# Tuning a minibinder against a NadR/Ttd14 AAA domain

The target is a bacterial NadR/Ttd14 AAA domain-containing protein.

Target sequence: MHSEVIVITGPESSGKTTLAVQLSAYWKSPCVAEVARSYLKDKISYQQSDLLEIAKQQHRNESAVLSESPSRLVCDTDLLVIMIWSEVKYGCCDPWIYETFENCLAQKSTRRRYYLCDSNIPWQADSLRENPNNRNELFKLYLQKLKKYELSFTIVKGDPKQRFEQVVTAAGF

Starting binder sequence: SNFDADQLRRSLDDELEYMDEGLEDILEFFQWLLEENRGDPAFAELLEYMIRKVQRAIEEKRRRQ

Folding the sequences together gives this model.
Amino acid sequence: MHSEVIVITGPESSGKTTLAVQLSAYWKSPCVAEVARSYLKDKISYQQSDLLEIAKQQHRNESAVLSESPSRLVCDTDLLVIMIWSEVKYGCCDPWIYETFENCLAQKSTRRRYYLCDSNIPWQADSLRENPNNRNELFKLYLQKLKKYELSFTIVKGDPKQRFEQVVTAAGF
Amino acid sequence: SNFDADQLRRSLDDELEYMDEGLEDILEFFQWLLEENRGDPAFAELLEYMIRKVQRAIEEKRRRQ
């Protein structure tokens, strides 16, 4: 018997947590929250070692839920986002993160499916002062990683109802 | 079977601090889900809590203009 691991991923402010909450409520499935939000909530700054600590806690939280062999688990992100984050900010990523992610992918007791959030709403910063392309470039990095690891993924777009419906339809539950 | 209502409430609370758009859509989602689950009183109570939190966030956004 396999646990279905549904991973919601994408750039910051792409609606990941909203979608994860919707799916967890709809399916009554356990949900693993994004550690980075709580870890960084009260911090003024962070270092690369913090990304490793976030990754370790994210992995521990996911592993704890999976140890109970749920039929379905909704993850508000996983190590993929932390890998991309570390590479973008520091030019490198701790080997533990790569090795642990690859071990997760090799687990025969799970089937991982990724849902990559894309915003239909353009980046809304003051366009007279900033280049709006950062989110599009991060989205391309997500695509590159998903393809590199040959992961099963679906791009979801639109408002919260539209994204929810796209996941439920694609998941086929 | 390992559904964690407290975790879901915390995730929504965190998300509502950041949402500028889609509040009415998520409100409609929870209202729809509540109607589908009125036969489960404990879950319905959780959904009613979530609806009130989203309604409060909508009102606060309107006051800030």
């Amino acid at each position: 018997m396999h646990s279905e691991v549904i991973v919601i991923t994408g750039p910051e402010s792409s609606g990941k947590t909203t979608l994860a909450v919707q799916l967890s409520a709809y399916w009554k499935s356990p949900c693993v929250a994004e550690v980075a939000r709580s870890y960084l909530k009260d911090k003024i700054s962070y270092q690369q070692s913090d990304l490793l600590e976030i990754a370790k806690q994210q992995h521990r939280n996911e592993s704890a839920v999976l140890s109970e062999s749920p039929s379905r688990l909704v993850c508000d992100t996983d190590l993929l986002v932390i890998m991309i984050w570390s590479e973008v900010k520091y030019g490198c990523c701790d080997p533990w993160i790569y090795e642990t992610f690859e071990n997760c992918l090799a687990q025969k007791s799970t089937r991982r499916r990724y849902y990559l959030c894309d915003s239909n709403i353009p980046w809304q910063a003051d366009s007279l002062r900033e280049n709006p392309n950062n989110r599009n470039e991060l989205f391309k990095l997500y695509l590159q990683k998903l393809k590199k690891y040959e992961l099963s993924f679906t791009i979801v777009k639109g408002d919260p109802k539209q994204r929810f419906e796209q996941v439920v339809t694609a998941a086929g539950f | 079977s390992n559904f964690d209502a407290d975790q879901l409430r915390r995730s929504l609370d965190d998300e509502l601090e950041y949402m500028d758009e889609g509040l009415e859509d998520i409100l409609e989602f929870f209202q729809w889900l509540l109607e589908e689950n009125r036969g489960d009183p404990a879950f319905a109570e959780l959904l009613e809590y979530m609806i009130r939190k989203v309604q409060r966030a909508i009102e606060e956004k309107r006051r800030r203009q």

Every structure and outcome here comes from comparing computer-predicted complexes, and none was measured.

## 1. I26H

Binder Ile26, in helix 2, rests against target Gln22. What does I26H do?

Predicted affinity falls, so the starting design stays. His26 lies against target Thr18 and Pro160, and the binder shifts. Some contacts form elsewhere, but binder Glu15 loses its salt bridge to target Arg37. A polar ring may fit this spot less well than an aliphatic side chain.

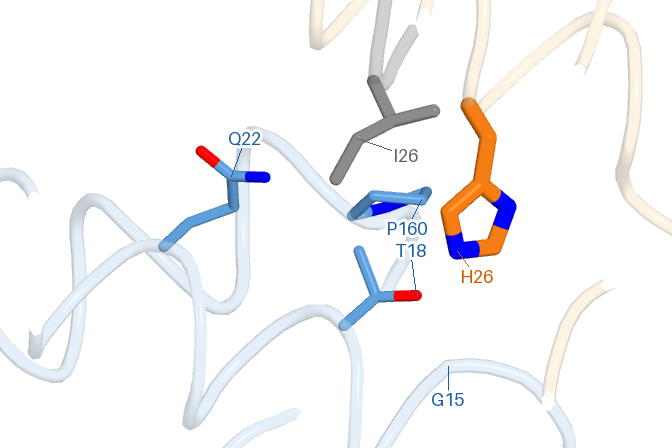
I26H near target Thr18, Gln22 and Pro160, with the old side chain in gray, the new one in orange and target residues in blue. Throughout, dashed lines are the polar contacts of just the one model drawn; the text follows the consensus of the predictions, so the two can differ.

## 2. N2F/F43I

Asn2, in the binder's opening loop, contacts target Pro30 and hydrogen-bonds to Glu68, while Phe43 in binder helix 3 covers target Ala25 and Lys28. How does N2F/F43I fare?

It comes out behind in the prediction and is dropped. The binder docks differently, with Phe2 only grazing target Pro30 and Cys31, and Ile43 reaching Ala25 but no longer Lys28. Losing the ring that lay against this lysine may matter, though the swaps cannot be judged separately.

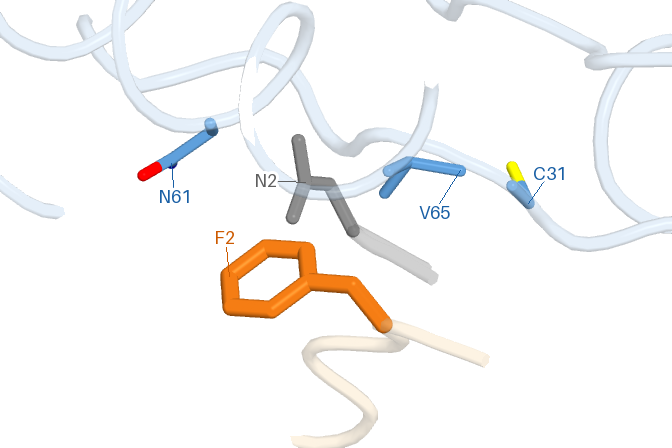
N2F near target Cys31, Asn61 and Val65, with the old binder overlaid on the new pose.

## 3. F29Y/F43Y

Binder Phe29, in helix 2, meets target Gln22 and Phe164, and binder Phe43 meets target Ala25 and Lys28. What happens when F29Y/F43Y adds a hydroxyl to each ring?

The pair is predicted to weaken binding greatly and is discarded. The binder can no longer be placed reliably, so its new contacts are unknown. Burying a hydroxyl without a hydrogen-bond partner is costly, which could be the trouble at either site.

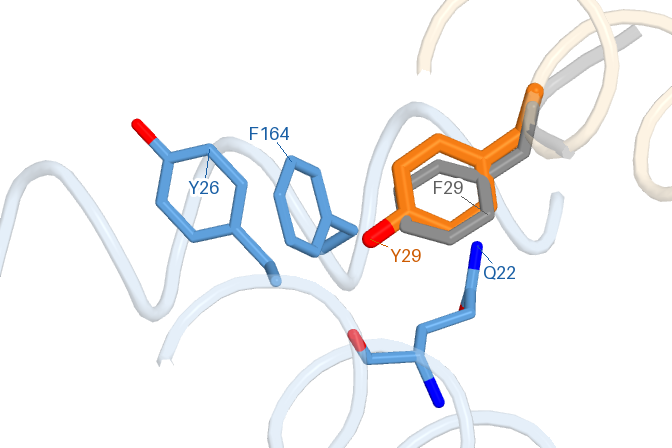
F29Y near target Gln22, Tyr26 and Phe164, with the variant overlaid on the earlier pose.

## 4. G22V

Gly22, in the loop between binder helices 1 and 2, just brushes target Pro160. What follows from G22V?

Predicted affinity falls sharply, and glycine stays. Val22 does settle against Pro160, while binder Asn2 loses touch with target Pro30, but these changes hardly explain so large a drop. Perhaps a beta-branched side chain strains the loop's backbone.

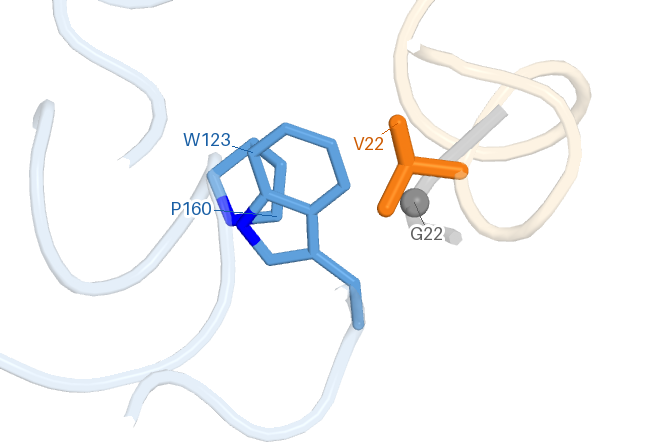
G22V with target Trp123 and Pro160.

## 5. F29M/F30Y

In binder helix 2, Phe29 contacts target Gln22 and Phe164, and its neighbor Phe30 sits on target Val21. Where does F29M/F30Y land?

This variant is expected to reduce affinity and is set aside. Met29 keeps the old partners and adds target Lys161, but Tyr30 only skims Thr18, Val21 and Gln22. The binder shifts, moving its Leu8 from target Ala25 to Cys31 and Ala33. The hydroxyl may suit the nonpolar Val21 patch poorly, although methionine could also contribute.

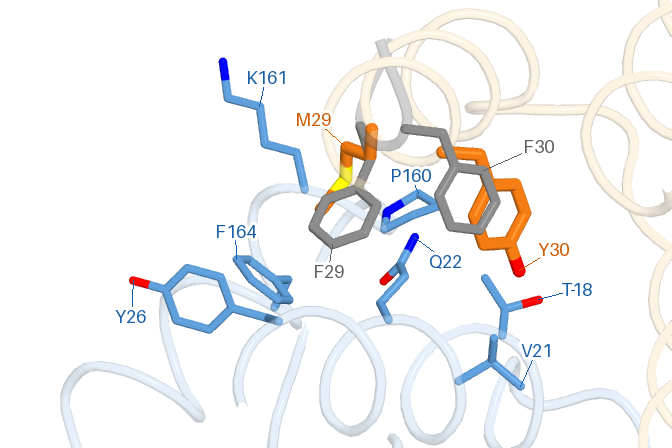
F29M/F30Y among target Val21, Gln22, Lys161 and Phe164.

## 6. D13E

Asp13, in binder helix 1, has no lasting contact with the target. How does D13E compare?

Predicted affinity rises, making this the best design so far. Glu13 has no steady partner either, but binder Glu17, a helical turn away, gains a salt bridge to target Lys41. The benefit is probably indirect: glutamate favors helices more than aspartate does and may steady helix 1.

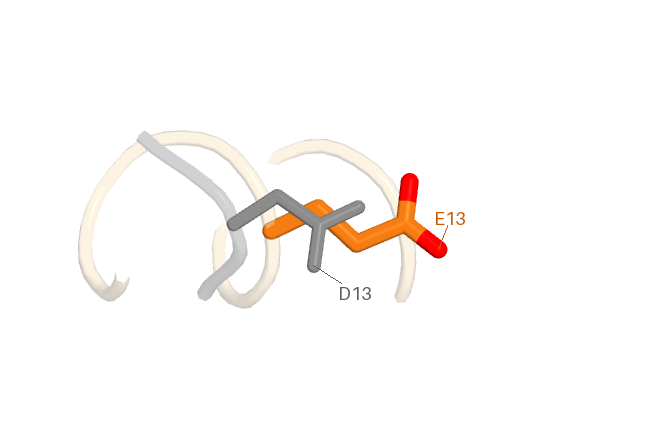
D13E, with no target residue near enough to draw.

## 7. N2S

With D13E in place, binder Asn2 touches target Pro30 and Pro70 and hydrogen-bonds to Glu68. What is the effect of N2S?

The prediction is essentially unchanged, and the swap is not kept. The shorter Ser2 makes only glancing contact with Pro30 and Glu68. The lost hydrogen bond seems to be worth little, as is common near a flexible chain end.

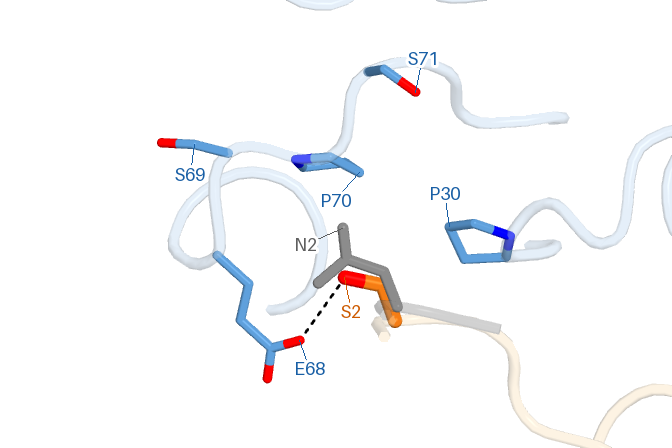
N2S beside target Pro30, Glu68 and Pro70.

## 8. M19W

Binder Met19, in the loop after helix 1, lightly touches target Thr18. What does the bulkier ring of M19W do?

Predicted affinity holds level, so methionine remains. Trp19 lies across target Ser13, Ser14 and Gly15, while binder Asn2 leaves target Pro70 and binder Trp32 leaves target Phe164. The gains and losses may cancel.

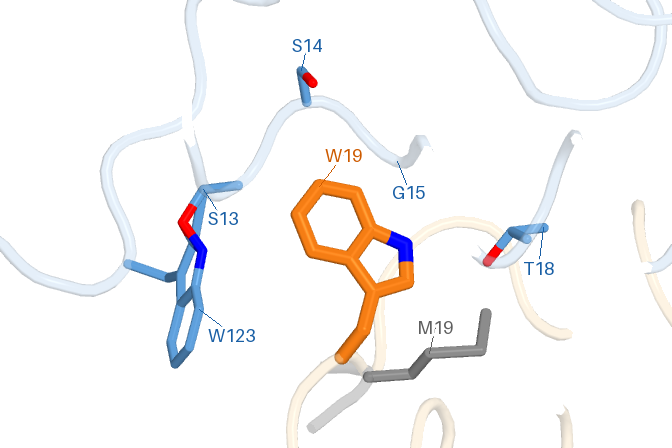
M19W with target Ser13, Ser14, Gly15 and Thr18.

## 9. Q7R/D14N

In binder helix 1, Gln7 grazes target Cys31 and Ala33, and binder Asp14 grazes target Arg37. How does Q7R/D14N turn out?

It is predicted to strengthen binding, and both swaps join D13E in the best design so far. Arg7 leans on target Pro30 and forms a salt bridge with Glu68, while Asn14 only brushes Ala33. The pose shifts: binder Ser11 meets target Pro30 and hydrogen-bonds to the Cys31 backbone, binder Leu8 reaches target Lys28, and binder Asn2 gives up its contacts. Helix 1 may be better seated, but neither swap can claim the credit alone.

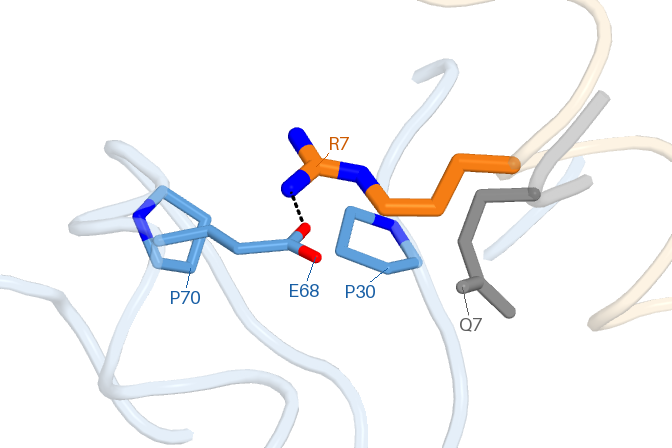
Q7R near target Pro30, Glu68 and Pro70, with the old binder overlaid on the new pose.

## 10. E15A

Glu15, in binder helix 1, now contacts target Val21, Cys31, Ala33 and Asp76 and forms a salt bridge with Arg37. What happens when E15A trims it to a methyl group?

The variant comes out even in the prediction and is not adopted. Ala15 makes only faint contacts, while binder Leu16 picks up target Val21. Glu15 sits close to the negative charge of target Asp76, so relief from that repulsion may offset the lost salt bridge.

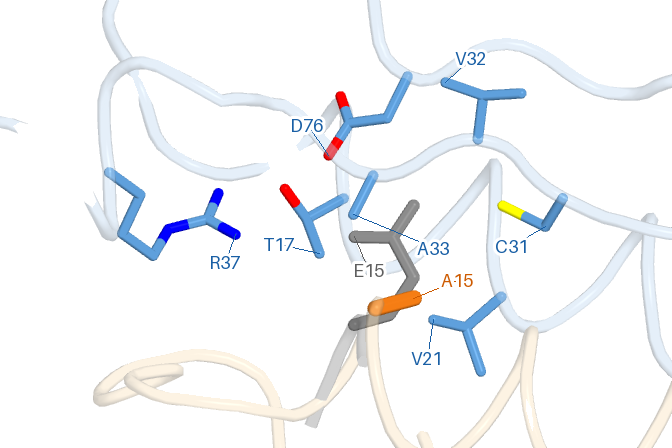
E15A among target Val21, Cys31, Ala33, Arg37 and Asp76.

## 11. N14D/F30L

Binder Asn14 skims target Ala33, and binder Phe30 covers target Val21 and Ala25. What comes of N14D/F30L?

Expected affinity stays about the same, and neither swap is retained. Asp14 skims Ala33 just as asparagine did, and Leu30 scarcely reaches Ala25. Unless the swaps offset each other, neither the neutral amide at 14 nor the ring at 30 appears essential.

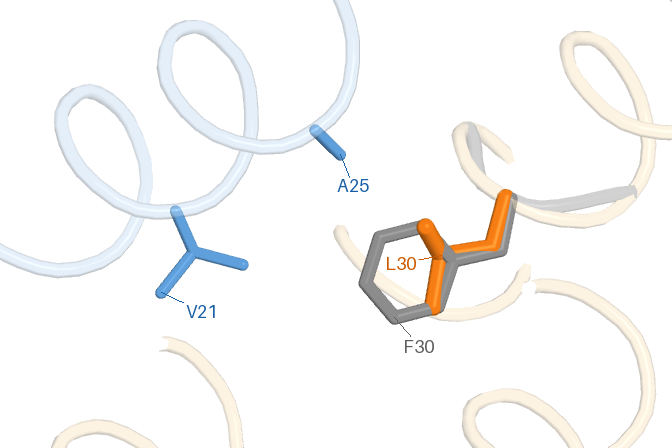
F30L with target Val21 and Ala25.

## 12. F29L

Binder Phe29 still lies against target Gln22 and Phe164. How does F29L fare by itself?

It makes no real difference to predicted affinity, so phenylalanine stays. Leu29 holds the same partners, and binder Asp40 gains a salt bridge to target Lys28. Nonpolar bulk seems sufficient here, with or without an aromatic ring.

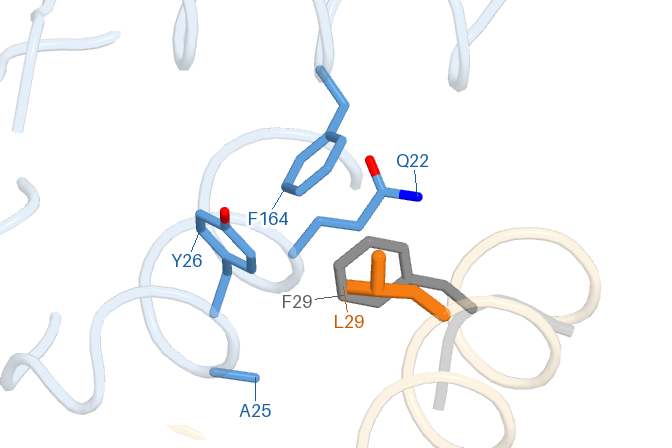
F29L among target Gln22, Ala25, Tyr26 and Phe164.

## 13. R7Q/G22E

Binder Arg7 contacts target Pro30 and pairs with the charge of Glu68, while binder Gly22 now brushes target Thr18. What does R7Q/G22E do?

In the prediction it ties with the best design so far, which is retained. Gln7 keeps Pro30 and hydrogen-bonds to Glu68. Glu22 hydrogen-bonds to target Thr18, rests on Pro160 and forms a salt bridge with Arg163, and binder Met19 also reaches Thr18. These gains may balance the lost charge pair, or both swaps may matter little. Evidently position 22 can accept a side chain in this setting.

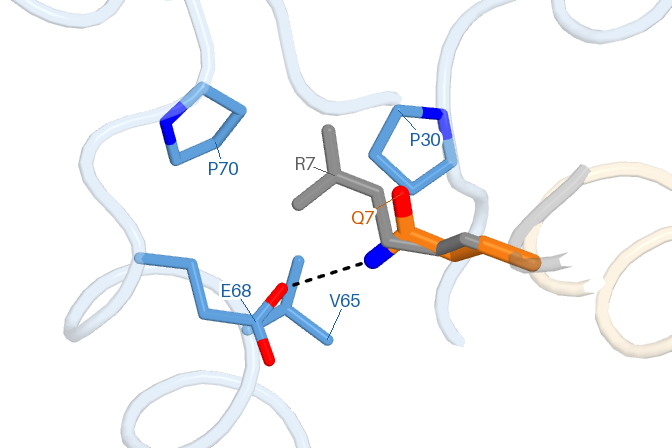
R7Q near target Pro30, Val65, Glu68 and Pro70.

## 14. D40N/F43H

Binder Asp40, in the loop before helix 3, grazes target Lys28, and binder Phe43 presses against the same lysine. Where does D40N/F43H land?

It comes out far behind in the prediction and is rejected. The binder takes a different pose, in which Asn40 has no steady partner and His43 hydrogen-bonds to target Ser24 and touches Ala25. Every variant that replaces Phe43 has lost ground, suggesting that its ring helps position the binder, though each also carries another swap.

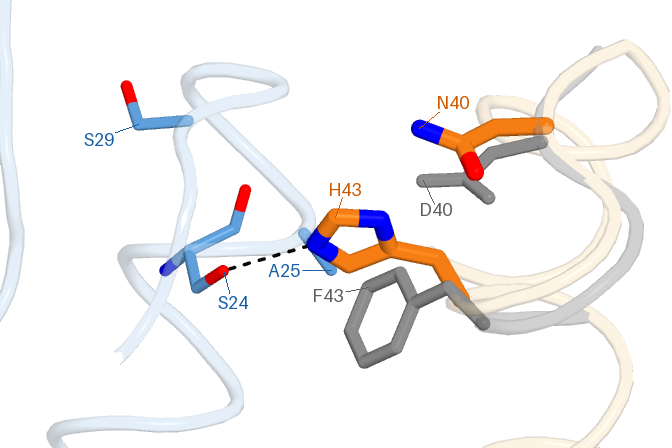
D40N/F43H near target Ser24, Ala25 and Ser29, with the old binder overlaid on the new pose.

## 15. S1Q

Ser1, at the binder's N-terminus, makes slight contact with target Lys28. What follows from S1Q?

Predicted binding is unaffected, and serine remains. Gln1 finds no lasting partner, probably because the chain end is mobile and exposed to water.

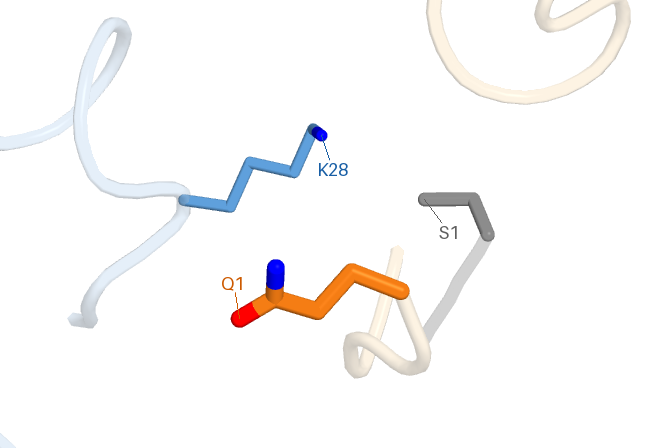
S1Q with target Lys28.

## 16. E21D

Binder Glu21, in the loop between helices 1 and 2, just reaches target Thr18. How does the shorter side chain of E21D compare?

The two designs are about level in the prediction, so Glu21 stays. Asp21 touches Thr18 just as lightly. With the charge preserved and so little contact, length seems unimportant.

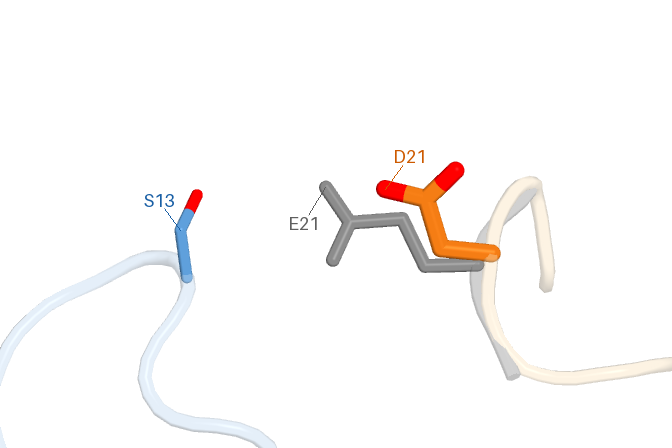
E21D with target Ser13.

## 17. K53V

Lys53, in binder helix 3, makes no consistent contact with the target. What happens when K53V removes its charge?

Predicted affinity hardly moves, and the swap is left out. Val53 does not engage the target either, which probably explains the indifference.

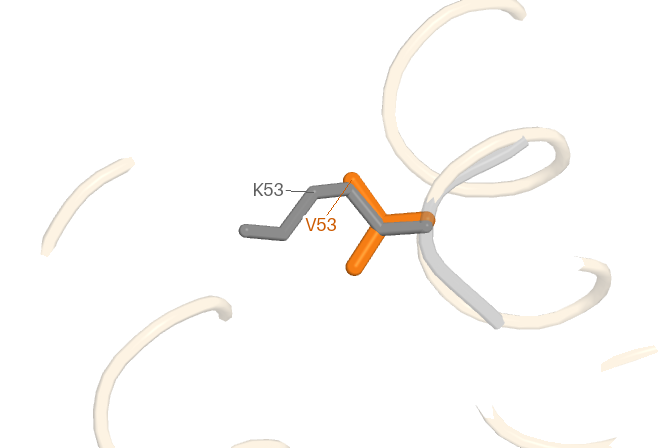
K53V, with no target residue close enough to show.

## 18. F3E/D25V

Phe3, in the binder's opening loop, lies on target Lys28, and Asp25 in binder helix 2 lies on target Pro160. How does F3E/D25V turn out?

It is expected to leave affinity much as it was and is not carried forward. Glu3 loses steady contact, Val25 meets target Thr18 as well as Pro160, and binder Asp40 forms a salt bridge with target Lys28. These additions may make up for the missing ring.

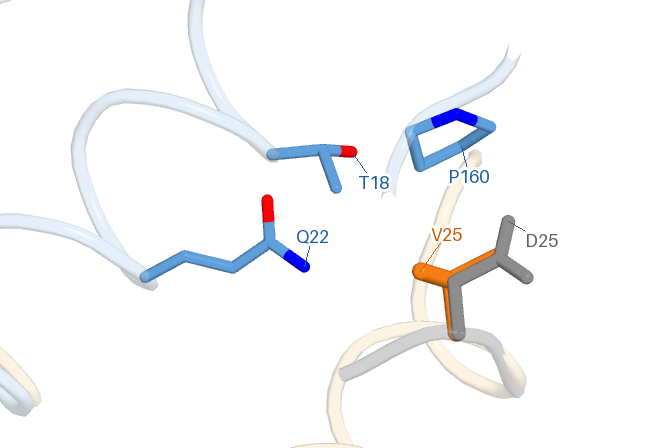
D25V near target Thr18, Gln22 and Pro160.

## What the target wants

The best design overall carries Q7R/D13E/D14N. It comes out far ahead of the start in the prediction, with a confidently modelled interface.

Final binder sequence: SNFDADRLRRSLENELEYMDEGLEDILEFFQWLLEENRGDPAFAELLEYMIRKVQRAIEEKRRRQ

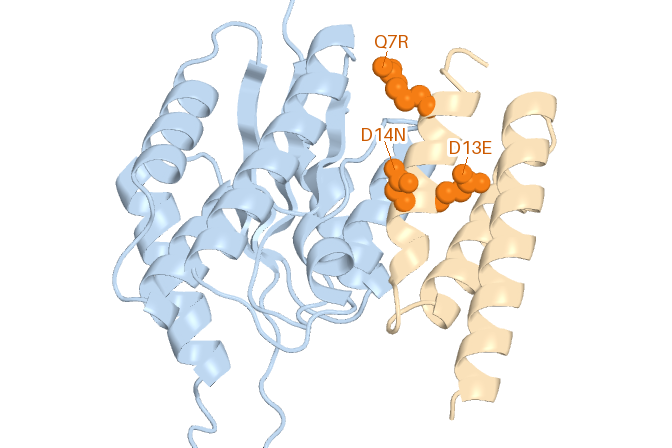
The whole final complex, with the target in pale blue, the binder in pale orange and the side chains changed by Q7R/D13E/D14N as orange spheres.

The predictions favor a nonpolar binder face over the target helix bearing Thr18, Val21, Gln22, Ala25 and Tyr26. Binder Leu12, Ile26, Phe29, Phe30, Trp32 and Leu33 supply it, while Phe3, Leu8 and Phe43 surround target Lys28. Isoleucine at 26 and phenylalanine at 43 look worth keeping. Leucine is tolerated at 29 and, in a paired swap, at 30.

Along binder helix 1, they favor polar side chains that meet the neighboring target loops: Arg7 reaches target Glu68, and Ser11 bonds to the target's Cys31 backbone. Arg7 and Asn14 help as a pair, although each can be reverted alongside another swap without clear cost. Glutamate is preferred to aspartate at 13 despite having no steady target contact. Binder Glu15 and Tyr18 meet target Arg37, but alanine serves about equally at 15.

The predictions disfavor histidine at binder position 26, valine at 22, and the paired swaps that put tyrosine or histidine on the nonpolar face or otherwise replace Phe43. Extra contacts from loop positions 19 and 22 bring no clear predicted gain, so a well-seated helix 1 and an intact nonpolar face appear to matter more.